Client: A lysine on a loop of my target meets both chains of my antibody Fv. The target is a bacterial multi-ubiquitin domain-containing protein.

Target sequence: MNDHKITILINQTPYHFEQDTLSPQNFRDAVHAPGEYEVWQILKSPDPEGQLPKDDLQVTSEVLIKSGQHYRVVPPGTFGGTDGV

Starting Fv: VH: DVQLQESGPGLVKPSQSLSLTCSVTGYLLYAGYFWNWIRQFPGNKLEWMGYILQEDDIDYNPSLKNRVSITRDTSKNQFFLKLNSVTAEDTARYYCTRQEDNAMYWGQGTLVTVSA VL: DIVMTQSQKFMSTSVGDRVSITCKASQNLHNSLAWYQQKPGQSPKLLIYSVSNRYTGVPDRFTGSGSGTDFTLTINNMKSEDLADYFCQQSLYVRLTFGAGTKLELK

Backbone model:
């Protein structure tokens, strides 16, 4: 049964899913966050010489997930279009 | 740069246990990456054996059930493989890896032969 | 288990050829498919992640395509250094599975 486990990190804690799609509310529910919290995917550039660090991507609709992805669920305004240093 | 190095005995007798160490340099064993053991048989077939993400997040290939355990010692920046009750079919090159969502870093691999 | 099938174990090719290696998954992976190259005596090296994205330093003659269950690695203008084993790997689920590999050989 566990061969369909997808493991992602939300706020640096591992969470396990058997579904491959999550809504923003699914992320909030996983960490018991209020509905006004924002969901962000933490993206890392594969070419650090060629780009600024890529901006994290806000999750505003259903997304496909895969094992090893990192997300943050944070109060509104924490990610104001720039990544905190 | 992260580097992984496998070490341990290259020859193990049948019915005994195989124990390997992965020494990690250039990066700390921090939560957020999967630390895997993967073996490659003669004939090149690759088999994922299991991972440790953190002490309470460990998983194993069901085909190895009850024979395999993976642990870590963060003070030494190492993680370990133990495979019990080995047979000649466990002869393989054993790799440790660090996996993230879009990349995997492999050690050089260490050959383990199971022979009387 | 998620079974990854590479139906050709060996492929004969020549320098300059276009070579296509196929991989079929037992279920929908969406785009969570990676390709690795392995030369004798070396560890596998990542070529392609998420079906079609070349990893850093991988020449643009390597391209990946496909979706869902059917995936292809294509080498354009085959070079002698491309003679190697090639493996597909699903990365959707935490329990990793690999194809059995395809070995490129000279004709």
């Amino acid at each position: 049964m566990n061969d369909h486990k997808i493991t992602i990190l939300i706020n640096q804690t591992p969470y396990h899913f058997e579904q491959d799609t999550l809504s923003p509310q699914n992320f909030r529910d996983a960490v018991h966050a209020p509905g006004e919290y924002e969901v962000w995917q933490i993206l890392k550039s594969p070419d650090p010489e060629g780009q600024l660090p890529k901006d994290d991507l806000q999750v505003t609709s259903e997304v496909l997930i895969k094992s090893g992805q990192h997300y943050r669920v944070v109060p509104p305004g924490t990610f104001g279009g720039t990544d905190g240093v | 740069d992260v580097q992984l190095q496998e070490s341990g005995p290259g020859l193990v007798k049948p019915s005994q246990s195989l124990s390997l160490t992965c020494s990690v340099t250039g990066y700390l064993l921090y939560a957020g990456y999967f630390w895997n053991w993967i073996r490659q048989f003669p004939g090149n077939k690759l088999e994922w054996m299991g991972y440790i993400l953190q002490e309470d997040d460990i998983d194993y290939n069901p085909s190895l059930k009850n024979r395999v355990s993976i642990t870590r010692d963060t003070s030494k920046n190492q993680f370990f493989l133990k495979l019990n009750s080995v047979t000649a079919e466990d002869t393989a090159r054993y790799y440790c890896t660090r996996q993230e969502d879009n990349a995997m870093y492999w050690g050089q691999g260490t050959l383990v032969t199971v022979s009387a | 288990d998620i079974v990854m099938t590479q139906s050709q174990k060996f492929m004969s090719t020549s320098v300059g050829d276009r070579v296509s290696i196929t991989c079929k998954a037992s279920q929908n992976l969406h785009n969570s498919l990676a390709w690795y190259q392995q030369k004798p005596g070396q560890s596998p090296k990542l070529l392609i992640y998420s079906v079609s994205n070349r990893y850093t330093g991988v020449p643009d003659r390597f391209t990946g395509s496909g979706s869902g269950t059917d995936f292809t690695l294509t080498i354009n203008n085959m070079k002698s250094e491309d003679l190697a084993d090639y493996f597909c790997q699903q990365s959707l689920y935490v329990r990793l599975t690999f194809g059995a590999g395809t070995k490129l050989e000279l004709k």

Consultant: That is target Lys66, with each chain numbered sequentially rather than by an antibody scheme. The Fv also covers the target's N-terminal stretch and the strand carrying Pro14 and His16. Both the structures and the binding outcomes here are computational predictions, not experimental measurements. Each trial is compared with the reference, the best design so far.

Client: Heavy-chain Glu100, in CDR-H3, has no stable contact with the target. What does Glu100 to Phe do?

Consultant: It ranks lower. The ring reaches target Ser45 and His70, but contacts shift elsewhere, and light-chain Ser50 loses its hydrogen bond to target Lys66. The rearrangement may cost more than the ring gains.

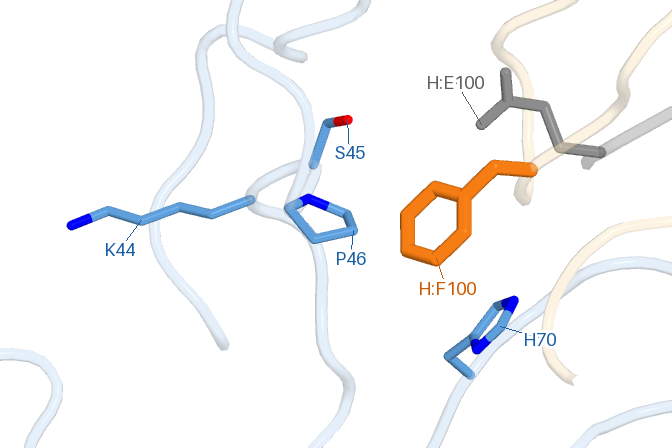
Heavy-chain Glu100 to Phe, with the old side chain gray, the new one orange, and target Lys44, Ser45, Pro46 and His70 blue. The close-ups each come from a single predicted structure, whose polar contacts are dashed; the text goes by what most predictions agree on, which may be fewer bonds.

Client: And light-chain Ser91 to Asp, in CDR-L3? The serine only grazes target Lys66 and Ser67.

Consultant: Predicted affinity rises, and this becomes the reference. Asp91 forms a salt bridge with target Lys66, so the gain probably comes from giving a nearby positive charge a partner.

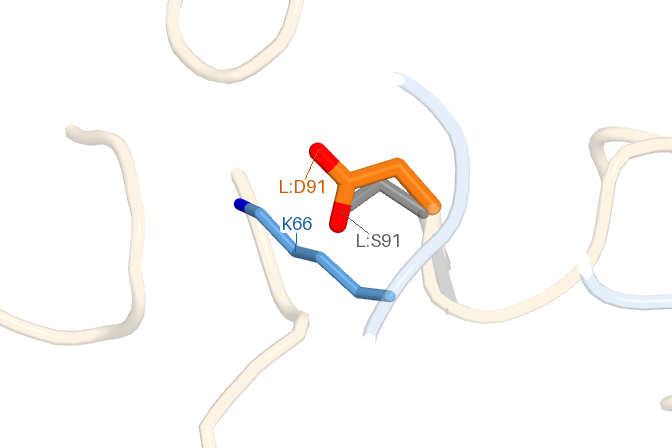
Light-chain Ser91 to Asp, beside target Lys66.

Client: In the same loop, light-chain Arg95 rests against target Asn2 and forms a salt bridge with Asp3. What about Arg95 to Asn?

Consultant: The ranking hardly moves, so Arg95 stays. Asparagine just brushes target Asp3, which suggests that the salt bridge near the target's terminus adds little overall.

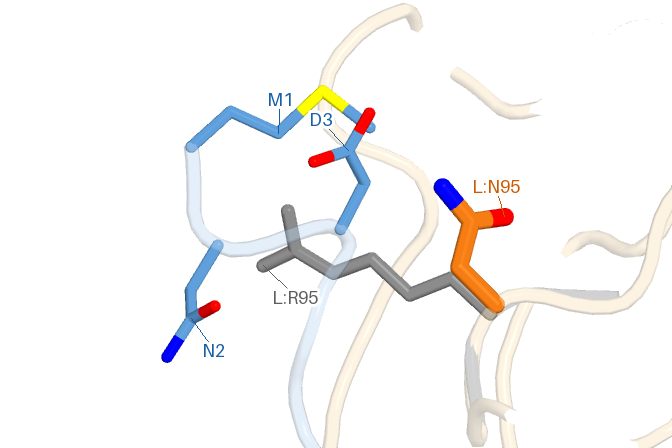
Light-chain Arg95 to Asn, with target Met1, Asn2 and Asp3.

Client: Light-chain Leu92 lies against target Ile6 and Lys66, with backbone hydrogen bonding to Ser67. How does Leu92 to Tyr fare?

Consultant: It is strongly disfavored by the calculation. No reliable binding arrangement emerges, so I cannot describe new contacts. The larger ring may simply not fit the space that leucine fills.

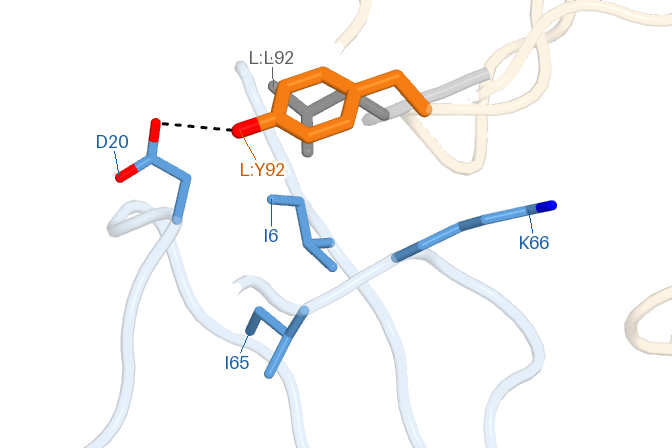
Light-chain Leu92 to Tyr, with target Ile6, Asp20, Ile65 and Lys66.

Client: In CDR-H2, heavy-chain Asp57 touches target Pro14 and hydrogen-bonds to His16. What follows from Asp57 to His?

Consultant: A poorer predicted binder. Histidine keeps both contacts, so they do not explain the drop. A carboxylate may be the better partner for target His16, though some distant light-chain contacts with target His4 and Lys5 also disappear.

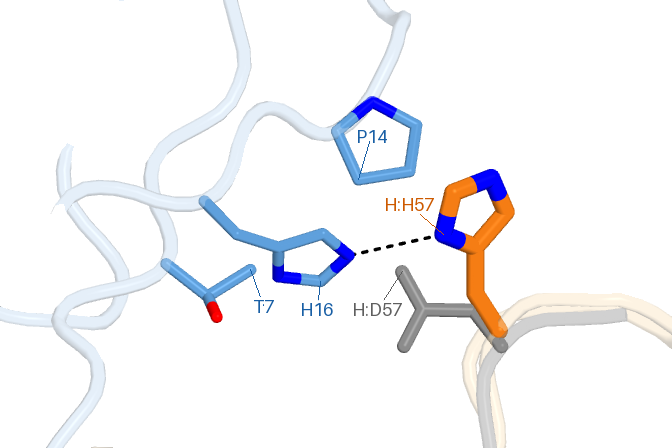
Heavy-chain Asp57 to His, near target Thr7, Pro14 and His16.

Client: Take light-chain Val94 to Tyr. The valine sits against target Lys5 and Thr7, with backbone hydrogen bonds to Lys5 and Ser67.

Consultant: Predicted affinity falls. Tyrosine preserves those contacts, but light-chain Asp1 and Gln27 lose their hydrogen bonds to target Asp3 and His4. Its bulk may nudge the target's N-terminal stretch while adding nothing in return.

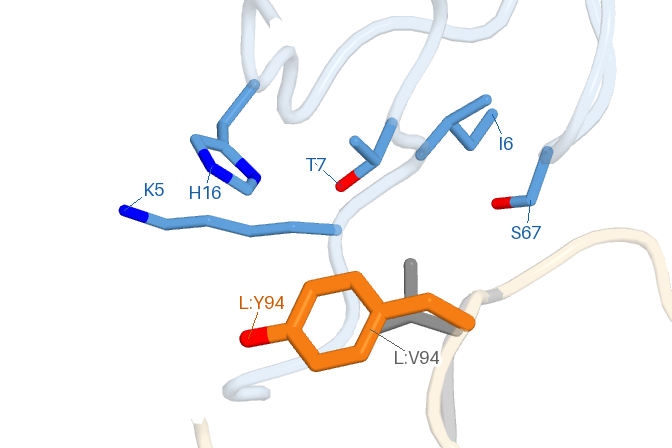
Light-chain Val94 to Tyr, among target Lys5, Ile6, Thr7, His16 and Ser67.

Client: Heavy-chain Asp59 has a salt bridge with target Lys5. What happens with Asp59 to Gly?

Consultant: The design ranks lower. Glycine makes no lasting contact, and the lost charge pairing is the likely cause.

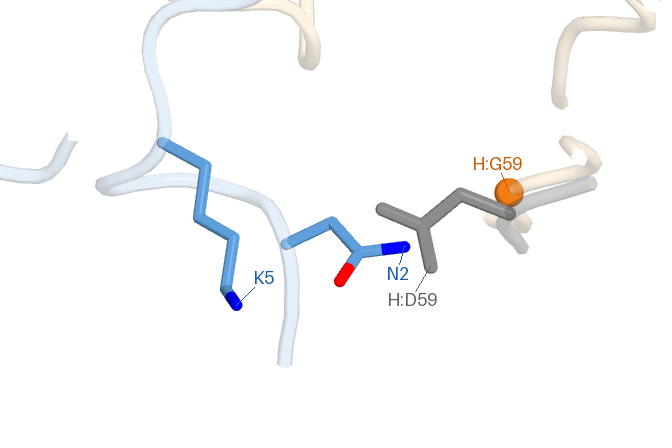
Heavy-chain Asp59 to Gly, with target Asn2 and Lys5.

Client: In CDR-H1, heavy-chain Phe34 presses against target Thr7 and Gly68. How about Phe34 to Tyr?

Consultant: Predicted affinity falls sharply. Tyrosine keeps the packing and adds a hydrogen bond to the backbone of target Thr7, while heavy-chain Asp57 loses its bond to target His16. Accommodating the hydroxyl may disturb a close fit, so an added hydrogen bond need not be a net gain.

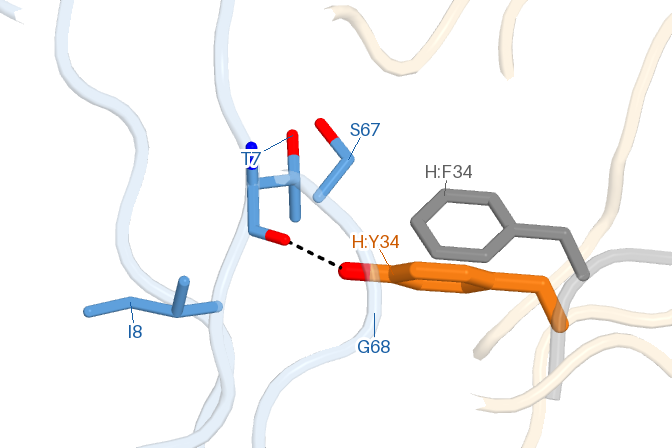
Heavy-chain Phe34 to Tyr, with target Thr7, Ile8, Ser67 and Gly68.

Client: Back at heavy-chain Asp57, which meets target Pro14 and His16, what does Asp57 to Gly give?

Consultant: A much poorer predicted binder. Both contacts vanish, and heavy-chain Gln54 also comes away from target Pro14. Besides removing the side chain, glycine may loosen the loop.

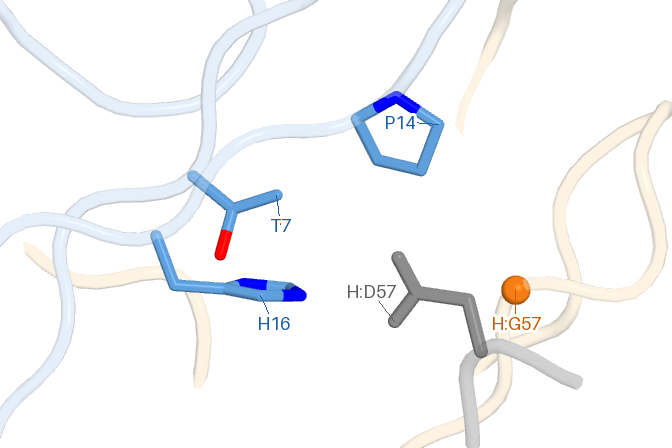
Heavy-chain Asp57 to Gly, near target Thr7, Pro14 and His16.

Client: And heavy-chain Asp57 to Ser, facing those same target residues?

Consultant: It ranks lower than the reference. Serine still touches target Pro14 but lacks the hydrogen bond to His16. Keeping part of the contact may be why it suffers less than glycine.

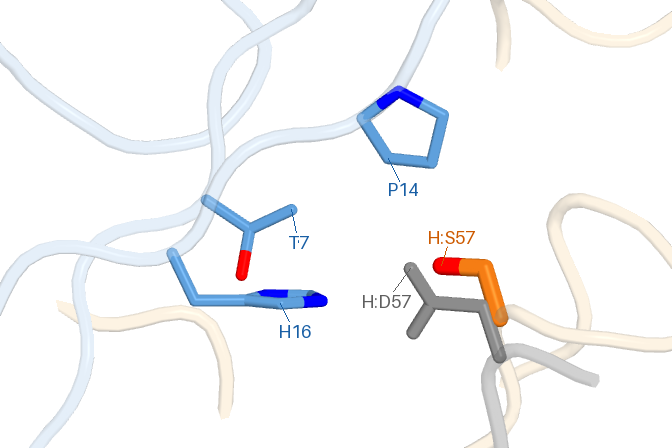
Heavy-chain Asp57 to Ser, near target Thr7, Pro14 and His16.

Client: Heavy-chain Gln54 also leans on target Pro14. Where does Gln54 to Trp land?

Consultant: About level with the reference, which stays as it is. Tryptophan only skims target Gln12, while heavy-chain Tyr33 picks up contact with target Pro46. Either the changes offset each other or the glutamine contributes little.

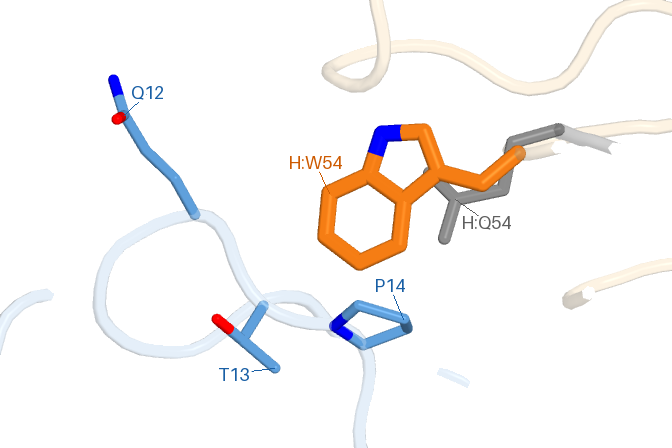
Heavy-chain Gln54 to Trp, with target Gln12, Thr13 and Pro14.

Client: Its neighbor, heavy-chain Leu53, touches target Pro14 too. What about Leu53 to Asn?

Consultant: The calculation disfavors it. Asparagine scarcely reaches the proline, and heavy-chain Glu55 takes over from Gln54 against it. The nonpolar proline ring probably suits leucine better than a polar amide.

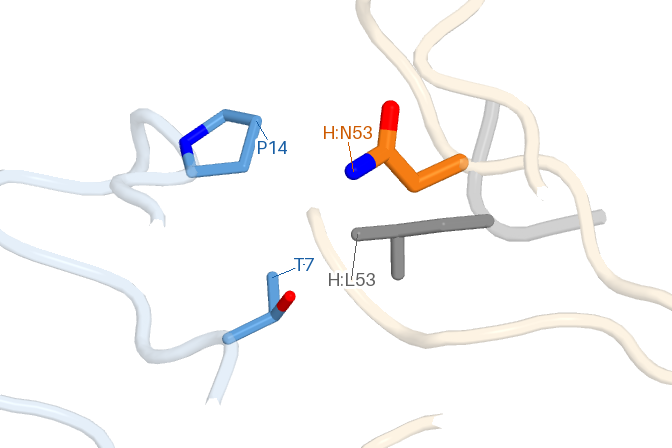
Heavy-chain Leu53 to Asn, with target Thr7 and Pro14.

Client: Light-chain Tyr93 lies along target His4, Lys5 and Ile6. How does Tyr93 to Glu do?

Consultant: Predicted affinity falls. Glutamate touches only target Lys5 and forms no salt bridge with it, and hydrogen bonds from the light chain to target Asp3 and His4 are lost. The ring's broad surface seems more useful here than a negative charge.

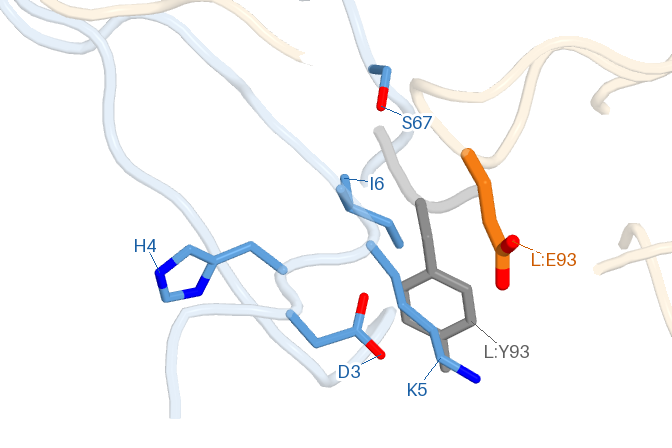
Light-chain Tyr93 to Glu, with target Asp3, His4, Lys5, Ile6 and Ser67.

Client: What of heavy-chain Phe34 to Asp, replacing the ring against target Thr7 and Gly68?

Consultant: That ranks far lower. Aspartate holds no consistent contact with the target. Together with the tyrosine result, this suggests a site that needs nonpolar bulk and tolerates polar groups poorly.

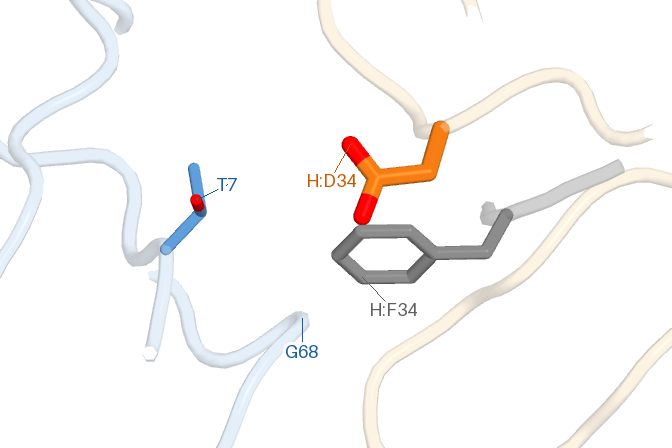
Heavy-chain Phe34 to Asp, with target Thr7 and Gly68.

Client: The reference has light-chain Asp91 paired with target Lys66. What does Asp91 to Ala show?

Consultant: It is a poorer predicted binder, so Asp91 stays. Like the original serine, alanine makes only glancing contact with target Lys66 and Ser67. That supports the salt bridge as the source of the earlier gain.

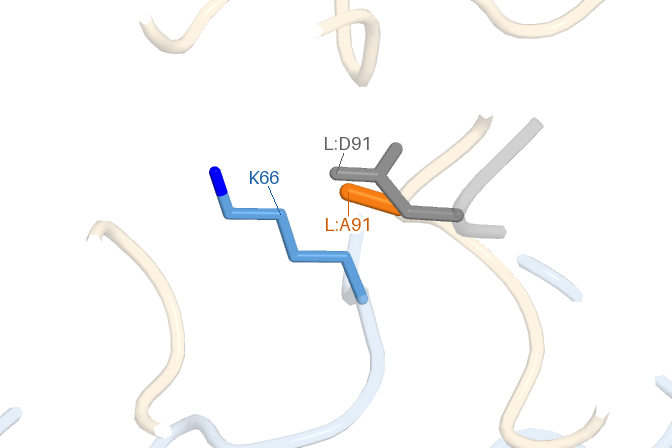
Light-chain Asp91 to Ala, beside target Lys66.

Client: Heavy-chain Asp101 has a backbone hydrogen bond to target Lys66 and rests on Gly68 and Gln69. And Asp101 to Ser?

Consultant: Predicted affinity is essentially unchanged, and the mutation is not carried forward. Serine makes the same contacts, which apparently do not need a charge.

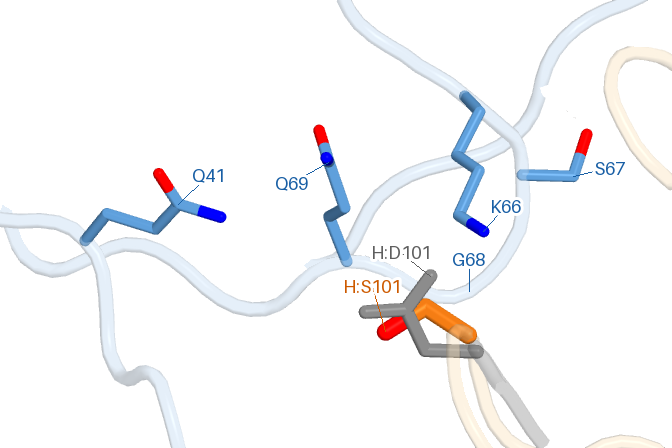
Heavy-chain Asp101 to Ser, with target Gln41, Lys66, Ser67, Gly68 and Gln69.

Client: How about light-chain Val94 to Asp? The valine still touches target Lys5 and Thr7, with its backbone bonds to Lys5 and Ser67.

Consultant: It ranks higher and becomes the reference. Aspartate keeps the backbone pairing with target Lys5 and adds a salt bridge to it. It also hydrogen-bonds to target Ser67 and to both the backbone and side chain of Thr7, and its packing extends to Ile6. This polar network appears to outweigh losses elsewhere, including the bond from light-chain Ser50 to target Lys66. A short carboxylate probably complements these surroundings in a way that neither valine nor tyrosine can.

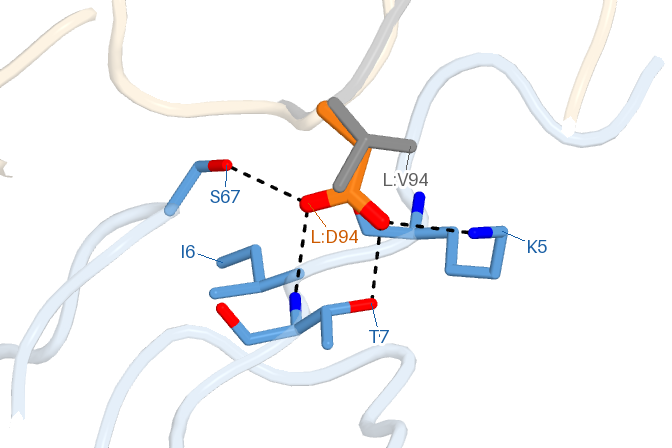
Light-chain Val94 to Asp, among target Lys5, Ile6, Thr7 and Ser67.

Client: Which design comes out best overall?

Consultant: The one combining light-chain Ser91 to Asp and Val94 to Asp, with the heavy chain unchanged. It ranks far higher than the start, and its interface is predicted with confidence.

Final Fv: VH: DVQLQESGPGLVKPSQSLSLTCSVTGYLLYAGYFWNWIRQFPGNKLEWMGYILQEDDIDYNPSLKNRVSITRDTSKNQFFLKLNSVTAEDTARYYCTRQEDNAMYWGQGTLVTVSA VL: DIVMTQSQKFMSTSVGDRVSITCKASQNLHNSLAWYQQKPGQSPKLLIYSVSNRYTGVPDRFTGSGSGTDFTLTINNMKSEDLADYFCQQDLYDRLTFGAGTKLELK

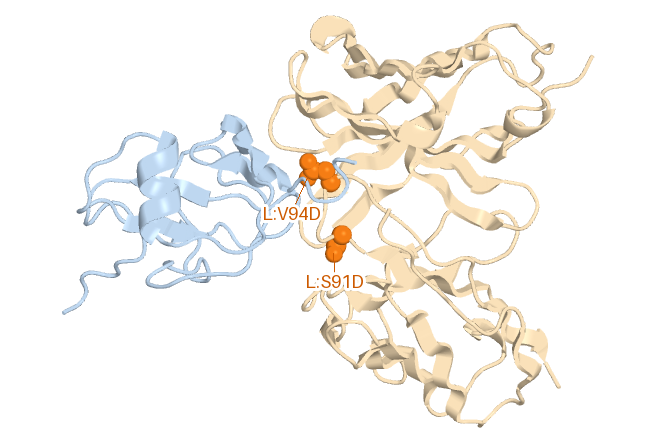
The whole final complex, with the target pale blue, the binder pale orange, and the side chains of light-chain Asp91 and Asp94 as orange spheres.

Client: So what does this target want from a binder?

Consultant: The predictions favor short acidic side chains placed to meet its lysines: light-chain Asp91 for target Lys66, and light-chain Asp94 with heavy-chain Asp59 for target Lys5. At target His16, heavy-chain Asp57 outranks every replacement tried. Placement matters, since an acid is disfavored at light-chain position 93 and heavy-chain position 34.

Around those charges, they favor closely fitted nonpolar and aromatic surfaces: heavy-chain Phe34 on target Thr7, heavy-chain Leu53 on target Pro14, light-chain Leu92 against target Ile6 and Lys66, and light-chain Tyr93 along the target's N-terminal stretch. Light-chain Arg95 and heavy-chain Gln54 and Asp101 look more tolerant, though each rests on a single substitution.

The predictions argue against trimming the key aspartates, making the packing residues more polar, even by a hydroxyl on heavy-chain Phe34, and adding aromatic bulk at light-chain positions 92 and 94 or heavy-chain position 100.